# Reshaping a nanobody interface on a clan AA aspartic protease

The target is a clan AA aspartic protease from a Bacteroidales bacterium: MIVKIPFQIIELESQSYHIVVDGKVDGIKLAFIIDTGASRTIIDKCYAEKLEKLPFGTETPMATGLSAEQIPVELYNISLLKLKDVPFKDVQVLTADLNPINEVYSKITGKKIGGLIGCDFLMKNIKTIDFKGKCLKVSKEK

The starting nanobody is: QVQLVESGGGLVQAGGSLRLSCAASGSISSYVKMGWYRQAPGKQRELVAAIYSSGIIYYADSVKGRFTLSRDNAKNTVYLQMNSLKPEDTAVYYCNVMGNYEYWGQGTQVTVSS

Modelled complex:
Amino acid sequence: MIVKIPFQIIELESQSYHIVVDGKVDGIKLAFIIDTGASRTIIDKCYAEKLEKLPFGTETPMATGLSAEQIPVELYNISLLKLKDVPFKDVQVLTADLNPINEVYSKITGKKIGGLIGCDFLMKNIKTIDFKGKCLKVSKEK
Amino acid sequence: QVQLVESGGGLVQAGGSLRLSCAASGSISSYVKMGWYRQAPGKQRELVAAIYSSGIIYYADSVKGRFTLSRDNAKNTVYLQMNSLKPEDTAVYYCNVMGNYEYWGQGTQVTVSS
Repeated sequence: MIVKIPFQIIELESQSYHIVVDGKVDGIKLAFIIDTGASRTIIDKCYAEKLEKLPFGTETPMATGLSAEQIPVELYNISLLKLKDVPFKDVQVLTADLNPINEVYSKITGKKIGGLIGCDFLMKNIKTIDFKGKCLKVSKEK
Repeated sequence: QVQLVESGGGLVQAGGSLRLSCAASGSISSYVKMGWYRQAPGKQRELVAAIYSSGIIYYADSVKGRFTLSRDNAKNTVYLQMNSLKPEDTAVYYCNVMGNYEYWGQGTQVTVSS
């Protein structure tokens, strides 16, 4: 069974298009950019306060003694992520400060972005991005 | 293993230009953001410019119209073209890349003389 999640295409500047889906993180309404250029899904850190923090695999920082500082990014679990009304349970996310994105995005569009949906989520959960139909397609088990 | 290699800093007179570059040596398995922070003595580190994986580019108000961020996708390299430099731009500039890990360069000094 194919479930369709409708999305909006928003032009940020001339020919700079973004796919946006309204949804919820554990009941809190947020908007998400669908970002095939991101390997990991990100939620704005301001929403992480009540999320379950997960252990992130730790590597010994730079046993080689090389110069770049490497800090594990914090990993969280969203118990229930909804894209429109379609639920996804136990979604792992990283956090980042999305204020800089929203200074650009909200000024032009009036819409506030709460997260970036990356390829980790897309590969696991999404069958198709249909640009003409303006929807994500999800295979549901019978 | 990833190392960030920064270059392009130095001493320049007010009104001049510099171009910073930051190359990731090695494979970055993922990224969300690449960009530049700066820290002047006695001040907090501030975000100067960043490009997100979505293609959105941010500039701090203090540098808009003077600084231009660009990226070479094939090389995982980000550049900061700094024009019309002011003494207030004097700081250590740090490359930052965020993905599964957050990476920081060691910093490159930019000094703008009046």

The nanobody's CDR2 sits by target H18 and D35 and leans on the helix spanning target P100 to K107. CDR3 and the following framework residue pair backbone to backbone with target E69, I71 and V73, while CDR1 meets target S39. Numbering is sequential along each chain, with no antibody scheme.

All structures, and every gain, loss or neutral effect, are computed rather than measured. Each design is compared with its parent, the best nanobody so far.

## 1. I28L/N100D

There is reason to expect that I28L/N100D weakens binding. In the parent, I28 in CDR1 has no steady partner, while N100 in CDR3 hydrogen-bonds to target R40, touches F56 and pairs with the V73 backbone. The variant cannot be placed reliably, and neither replacement can be blamed alone.

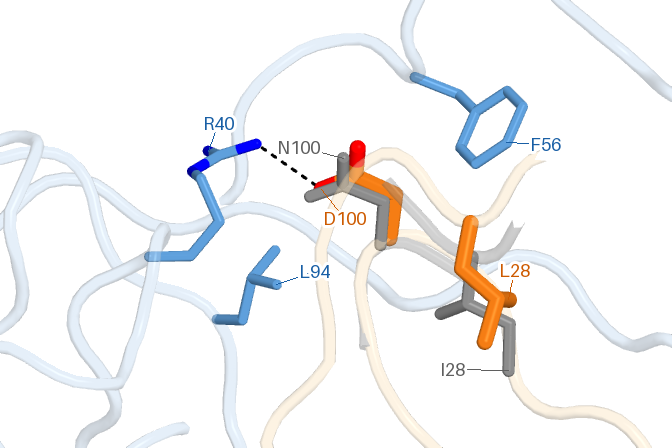
I28L/N100D with target R40, F56 and L94, showing old side chains in gray, new ones in orange and target residues in blue. These views use one predicted model apiece and draw its polar contacts as dashes; a bond that most other predictions lack is treated as absent in the text.

## 2. N100D/Y103H

In a word, the prediction for N100D/Y103H is worse. Y103 in CDR3 originally rests against target Q70, but no dependable pose shows what histidine does there. Both designs so far share N100D, though neither isolates it.

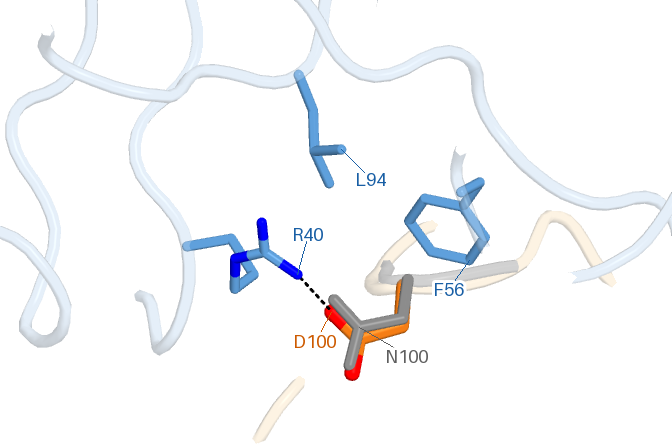
N100D with target R40, F56 and L94.

## 3. I57L/Y58D

The I57L/Y58D variant's modelled grip is looser than before. In the parent's CDR2, I57 only grazes target V104, whereas Y58 lies against target P100 and E103. Trading that ring for a carboxylate near a glutamate could be costly, though the new geometry is uncertain.

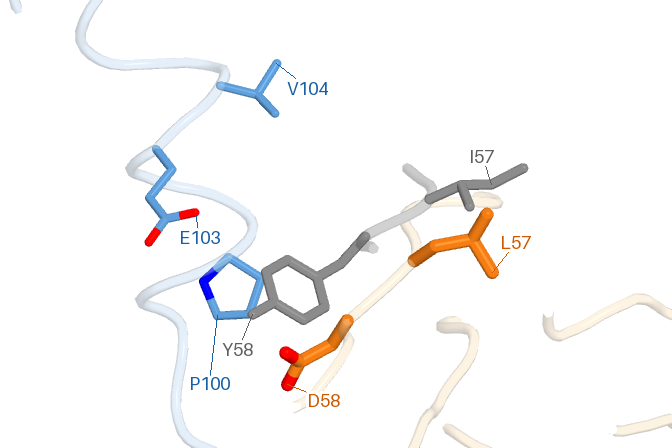
I57L/Y58D with target P100, E103 and V104.

## 4. M98L

Introduce M98L and you get essentially no shift in predicted binding. Methionine in CDR3 reaches target V73 and A96; leucine keeps only A96. Binder Y52 gains a hydrogen bond to the target D97 backbone, perhaps compensating. The parent stays.

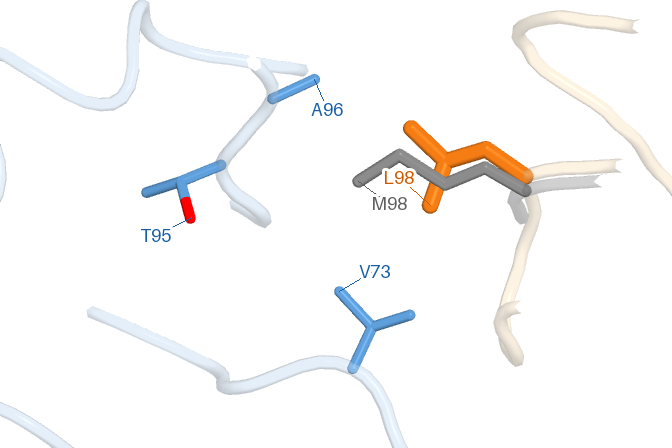
M98L with target V73, T95 and A96.

## 5. Y58I

For Y58I, the prediction is a probable impairment. The tyrosine that covers target P100 and E103 is gone, and no convincing pose emerges. This single replacement suggests that hydrophobicity alone cannot stand in for the ring against the helix.

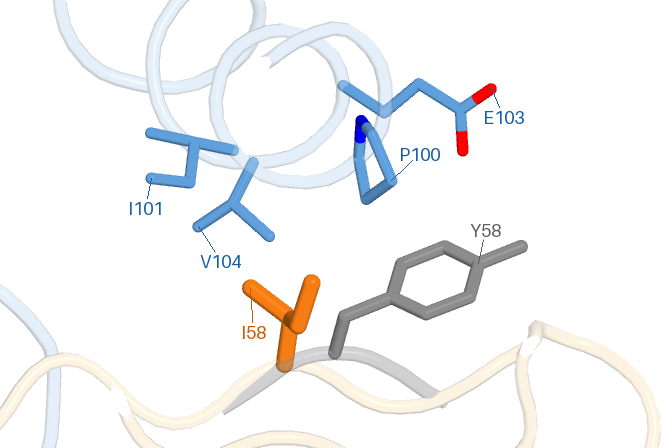
Y58I with target P100, I101, E103 and V104.

## 6. Y101W

For Y101W, the computed strength of binding holds about level. The CDR3 tyrosine lies against target Q70 and P72. The tryptophan's placement is uncertain, so contacts cannot explain the tie, and the starting nanobody remains the parent.

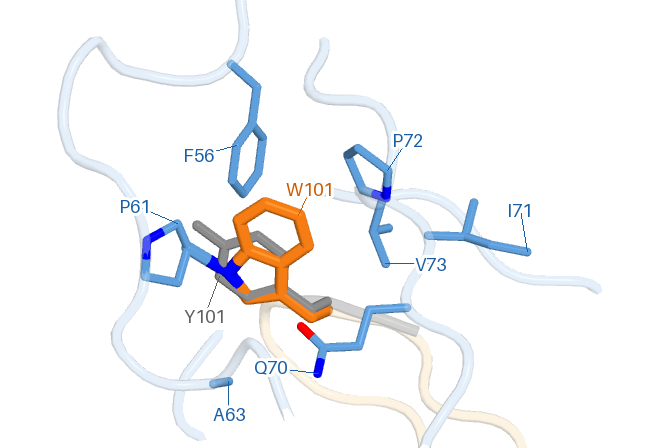
Y101W with nearby target residues, including Q70, I71 and P72.

## 7. S30G

We can expect S30G to strengthen binding. Serine in CDR1 sits against target S39, while glycine only brushes S39 and R40. These contacts do not explain the gain, although glycine may let the loop settle differently. This becomes the parent.

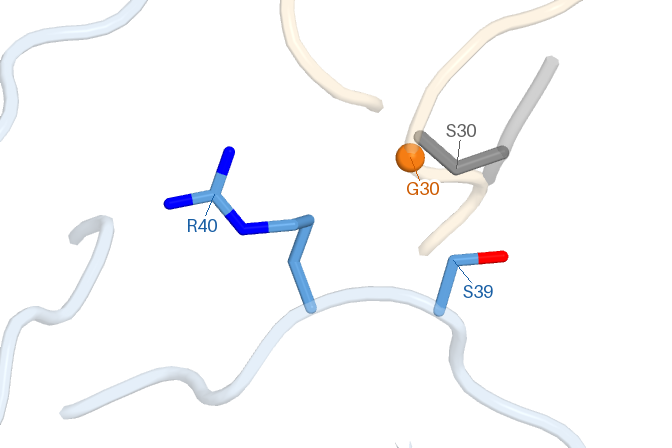
S30G with target S39 and R40.

## 8. S54I/N100D

If I had to sum up the prediction for S54I/N100D, it would be better. In CDR2, S54 offers a backbone hydrogen bond to target D35; I54 makes one to H18 and nestles among target I33, D35, I101 and L116. Binder D100 turns the hydrogen bond with target R40 into a salt bridge, keeping the F56 and V73 contacts.

Binder Q1 and S53 lose touch with target M62 and A38, respectively. Added nonpolar burial and charge pairing are both plausible benefits, but their shares cannot be separated. Both replacements carry forward, although N100D appeared in two losing pairs.

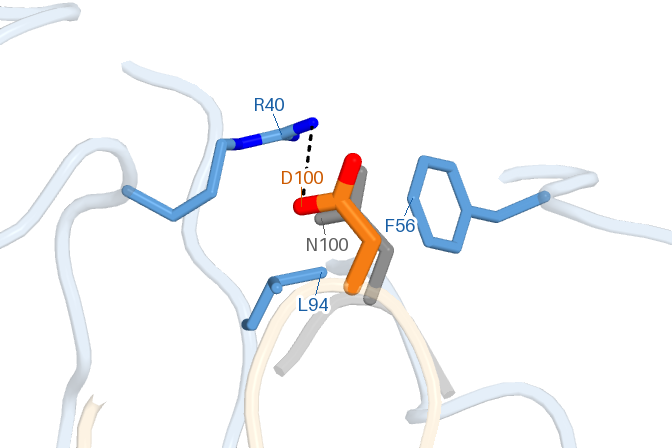
N100D with target R40, F56 and L94.

## 9. S53R/Y101A

The S53R/Y101A variant has a looser predicted grip. R53 in CDR2 exchanges serine's hydrogen bond to target D35 for one to the G37 backbone. In this parent, Y101 touches target G57, Q70, I71 and P72 and bonds to the T58 backbone; alanine reaches only V73. The pose also shifts, separating binder L47 from target P100, so the cost may be spread across the interface.

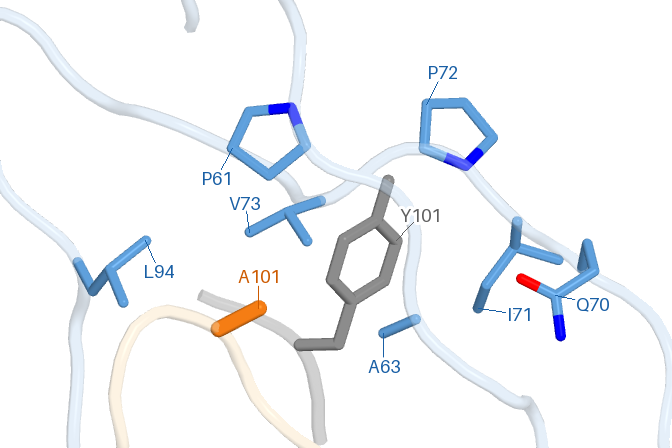
Y101A with nearby target residues, including Q70, P72 and V73.

## 10. G30R/I54F

Introduce G30R/I54F and computed binding declines. R30 touches target S39 without glycine's backbone hydrogen bond. F54 keeps isoleucine's partners and adds packing against target H18, but binder D100 loses its backbone bond to target V73, and Y101 leaves target I71. Extra bulk at either position may disturb the seating of CDR3.

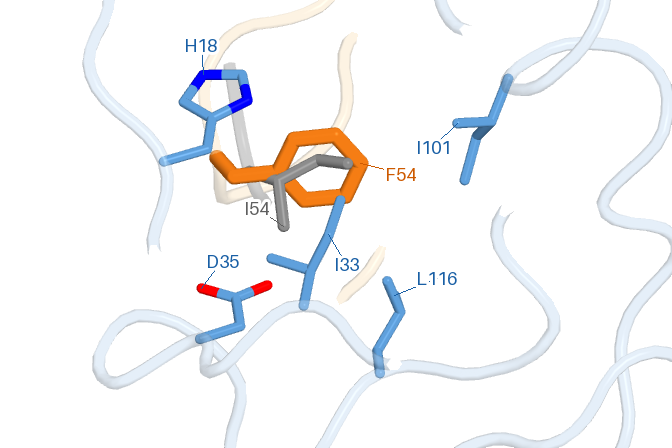
I54F with target H18, I33, D35, I101 and L116.

## 11. G30S

G30S is a probable wash in the prediction. Glycine makes a backbone hydrogen bond to target S39; serine both bonds to and rests against that residue. Binder I54 gains packing with target H18, while Y101 loses target I71. Glycine's earlier advantage may depend on the surrounding sequence, but the parent keeps it.

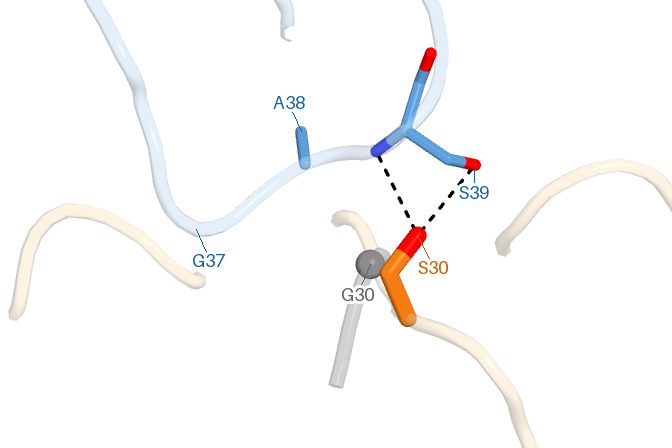
G30S with target G37, A38 and S39.

## 12. Y58L

For Y58L, the predicted strength of binding shrinks sharply. The ring against target P100 and E103 is removed again, and again the complex has no reliable arrangement. Like isoleucine, leucine may be a poor match for a surface that accommodates tyrosine's flat face and polar tip.

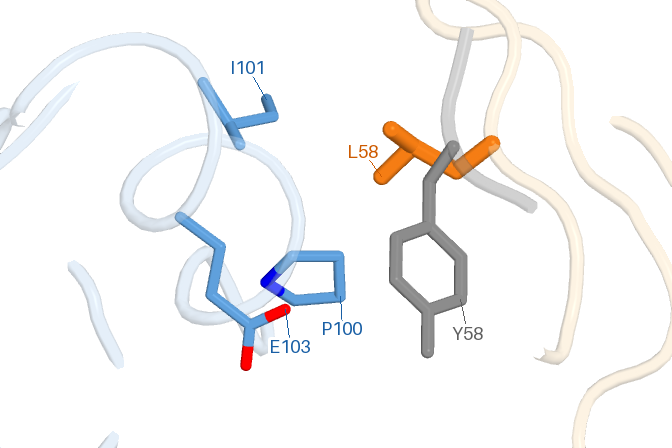
Y58L with target P100, I101 and E103.

## 13. V32I/Y103L

There is reason to expect stronger binding from V32I/Y103L. Binder position 32 in CDR1 still meets target I42, and position 103 still meets target Q70, while D100 loses its backbone bond to target V73. Isoleucine's extra carbon might fill space better, but the contacts do not show which replacement helps. Both enter the parent.

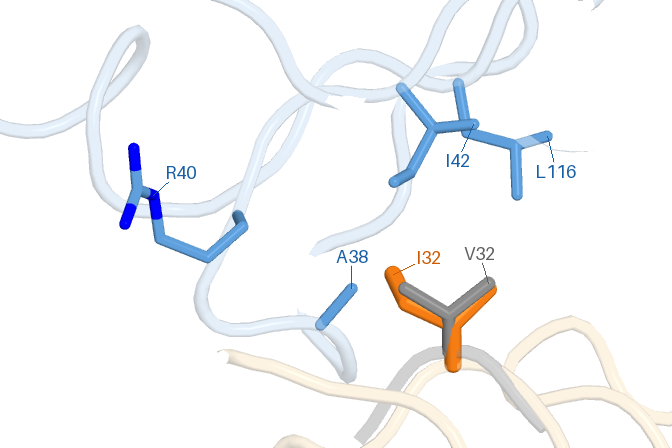
V32I with target A38, R40, I42 and L116.

## 14. M98F

My one-word summary of M98F's computed effect is better. Phenylalanine retains methionine's contacts with target V73 and A96 and extends to I42, which binder I32 also touches. The ring seems to span this nonpolar patch more fully than methionine or leucine. F98 carries forward.

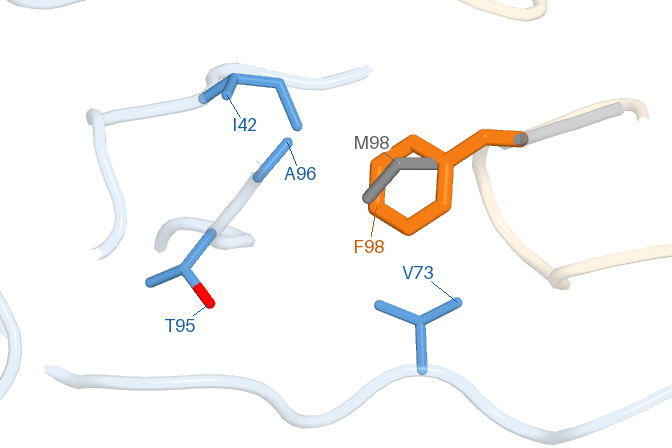
M98F with target I42, V73, T95 and A96.

## 15. I56N

The I56N variant's modelled grip is far looser. Isoleucine in CDR2 sits among target L12, H18, V104 and Y105, whereas asparagine merely skims target P100 and I101. Binder F98 also loses target I42, though S53 regains target A38. A polar amide probably has little to gain in this largely hydrophobic recess.

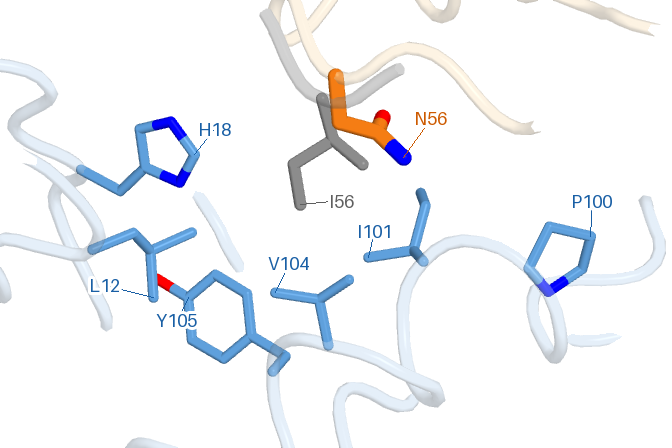
I56N with target L12, H18, P100, I101, V104 and Y105.

## 16. S29L

Introduce S29L and predicted binding hardly moves. Either residue at this CDR1 position makes only glancing contact with target S39, so leucine presumably finds little to bury. The parent keeps serine.

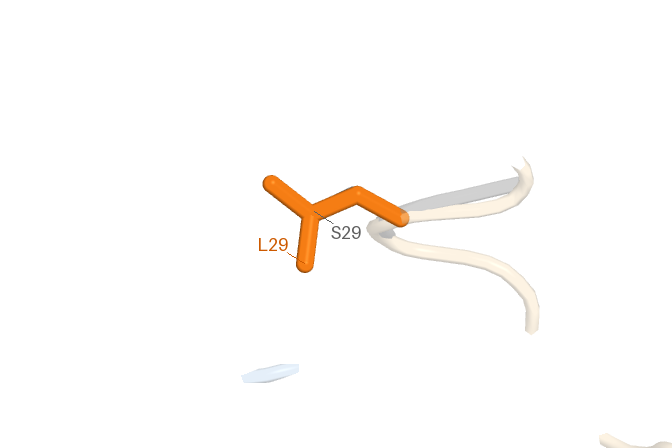
S29L, with no target residue near enough to be drawn.

## 17. I54L/L103M

The forecast for I54L/L103M is a large impairment. L54 keeps the backbone hydrogen bond to target H18 but no longer packs against H18 or I101. M103 meets target Q70 as leucine does. New contacts from binder G30 and S53 to target S39 and A38 evidently do not compensate. I suspect the altered branching at 54, though it is not tested alone.

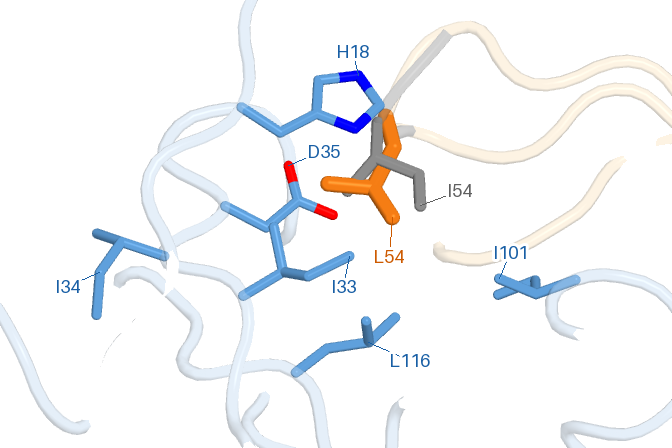
I54L with target H18, I33, I34, D35, I101 and L116.

## What this target wants

The best nanobody is design 14, carrying S30G/V32I/S54I/M98F/N100D/Y103L. It is predicted to bind far better than the start, with a confidently modelled interface.

Its sequence is: QVQLVESGGGLVQAGGSLRLSCAASGSISGYIKMGWYRQAPGKQRELVAAIYSIGIIYYADSVKGRFTLSRDNAKNTVYLQMNSLKPEDTAVYYCNVFGDYELWGQGTQVTVSS

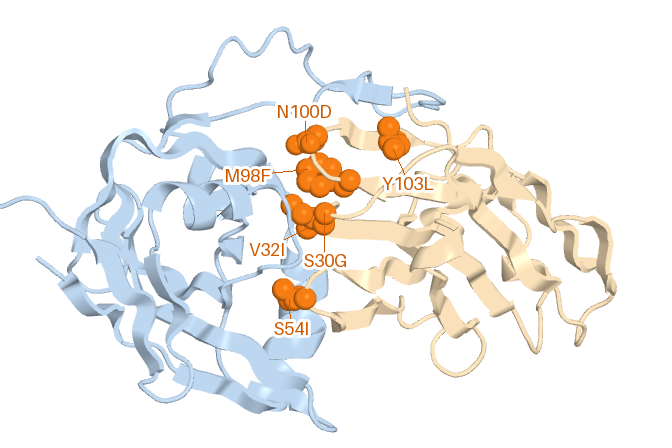
The final complex, with the target pale blue, the nanobody pale orange and side chains that differ from the start as orange spheres.

The predictions favor well-fitted hydrophobic side chains. The clearest cases are binder I56 among target L12, H18, V104 and Y105, binder Y58 against target P100, and binder F98 across target I42, V73 and A96. Binder I54 by target I33 and L116, D100 opposite target R40, I32 against target I42 and L103 beside target Q70 are also favored, but their support comes only from paired replacements.

Around this core, the preferred model keeps hydrogen bonds from binder S53 to target D35, and from the backbones of binder E102 and W104 to target I71 and E69. Binder position 30 accepts glycine or serine, and position 29 tolerates leucine.

The predictions argue against a polar amide at binder position 56 and aliphatic substitutes for Y58. More tentatively, they discourage exchanging I54 for leucine or phenylalanine, placing arginine at 30 or 53, and trimming Y101 to alanine.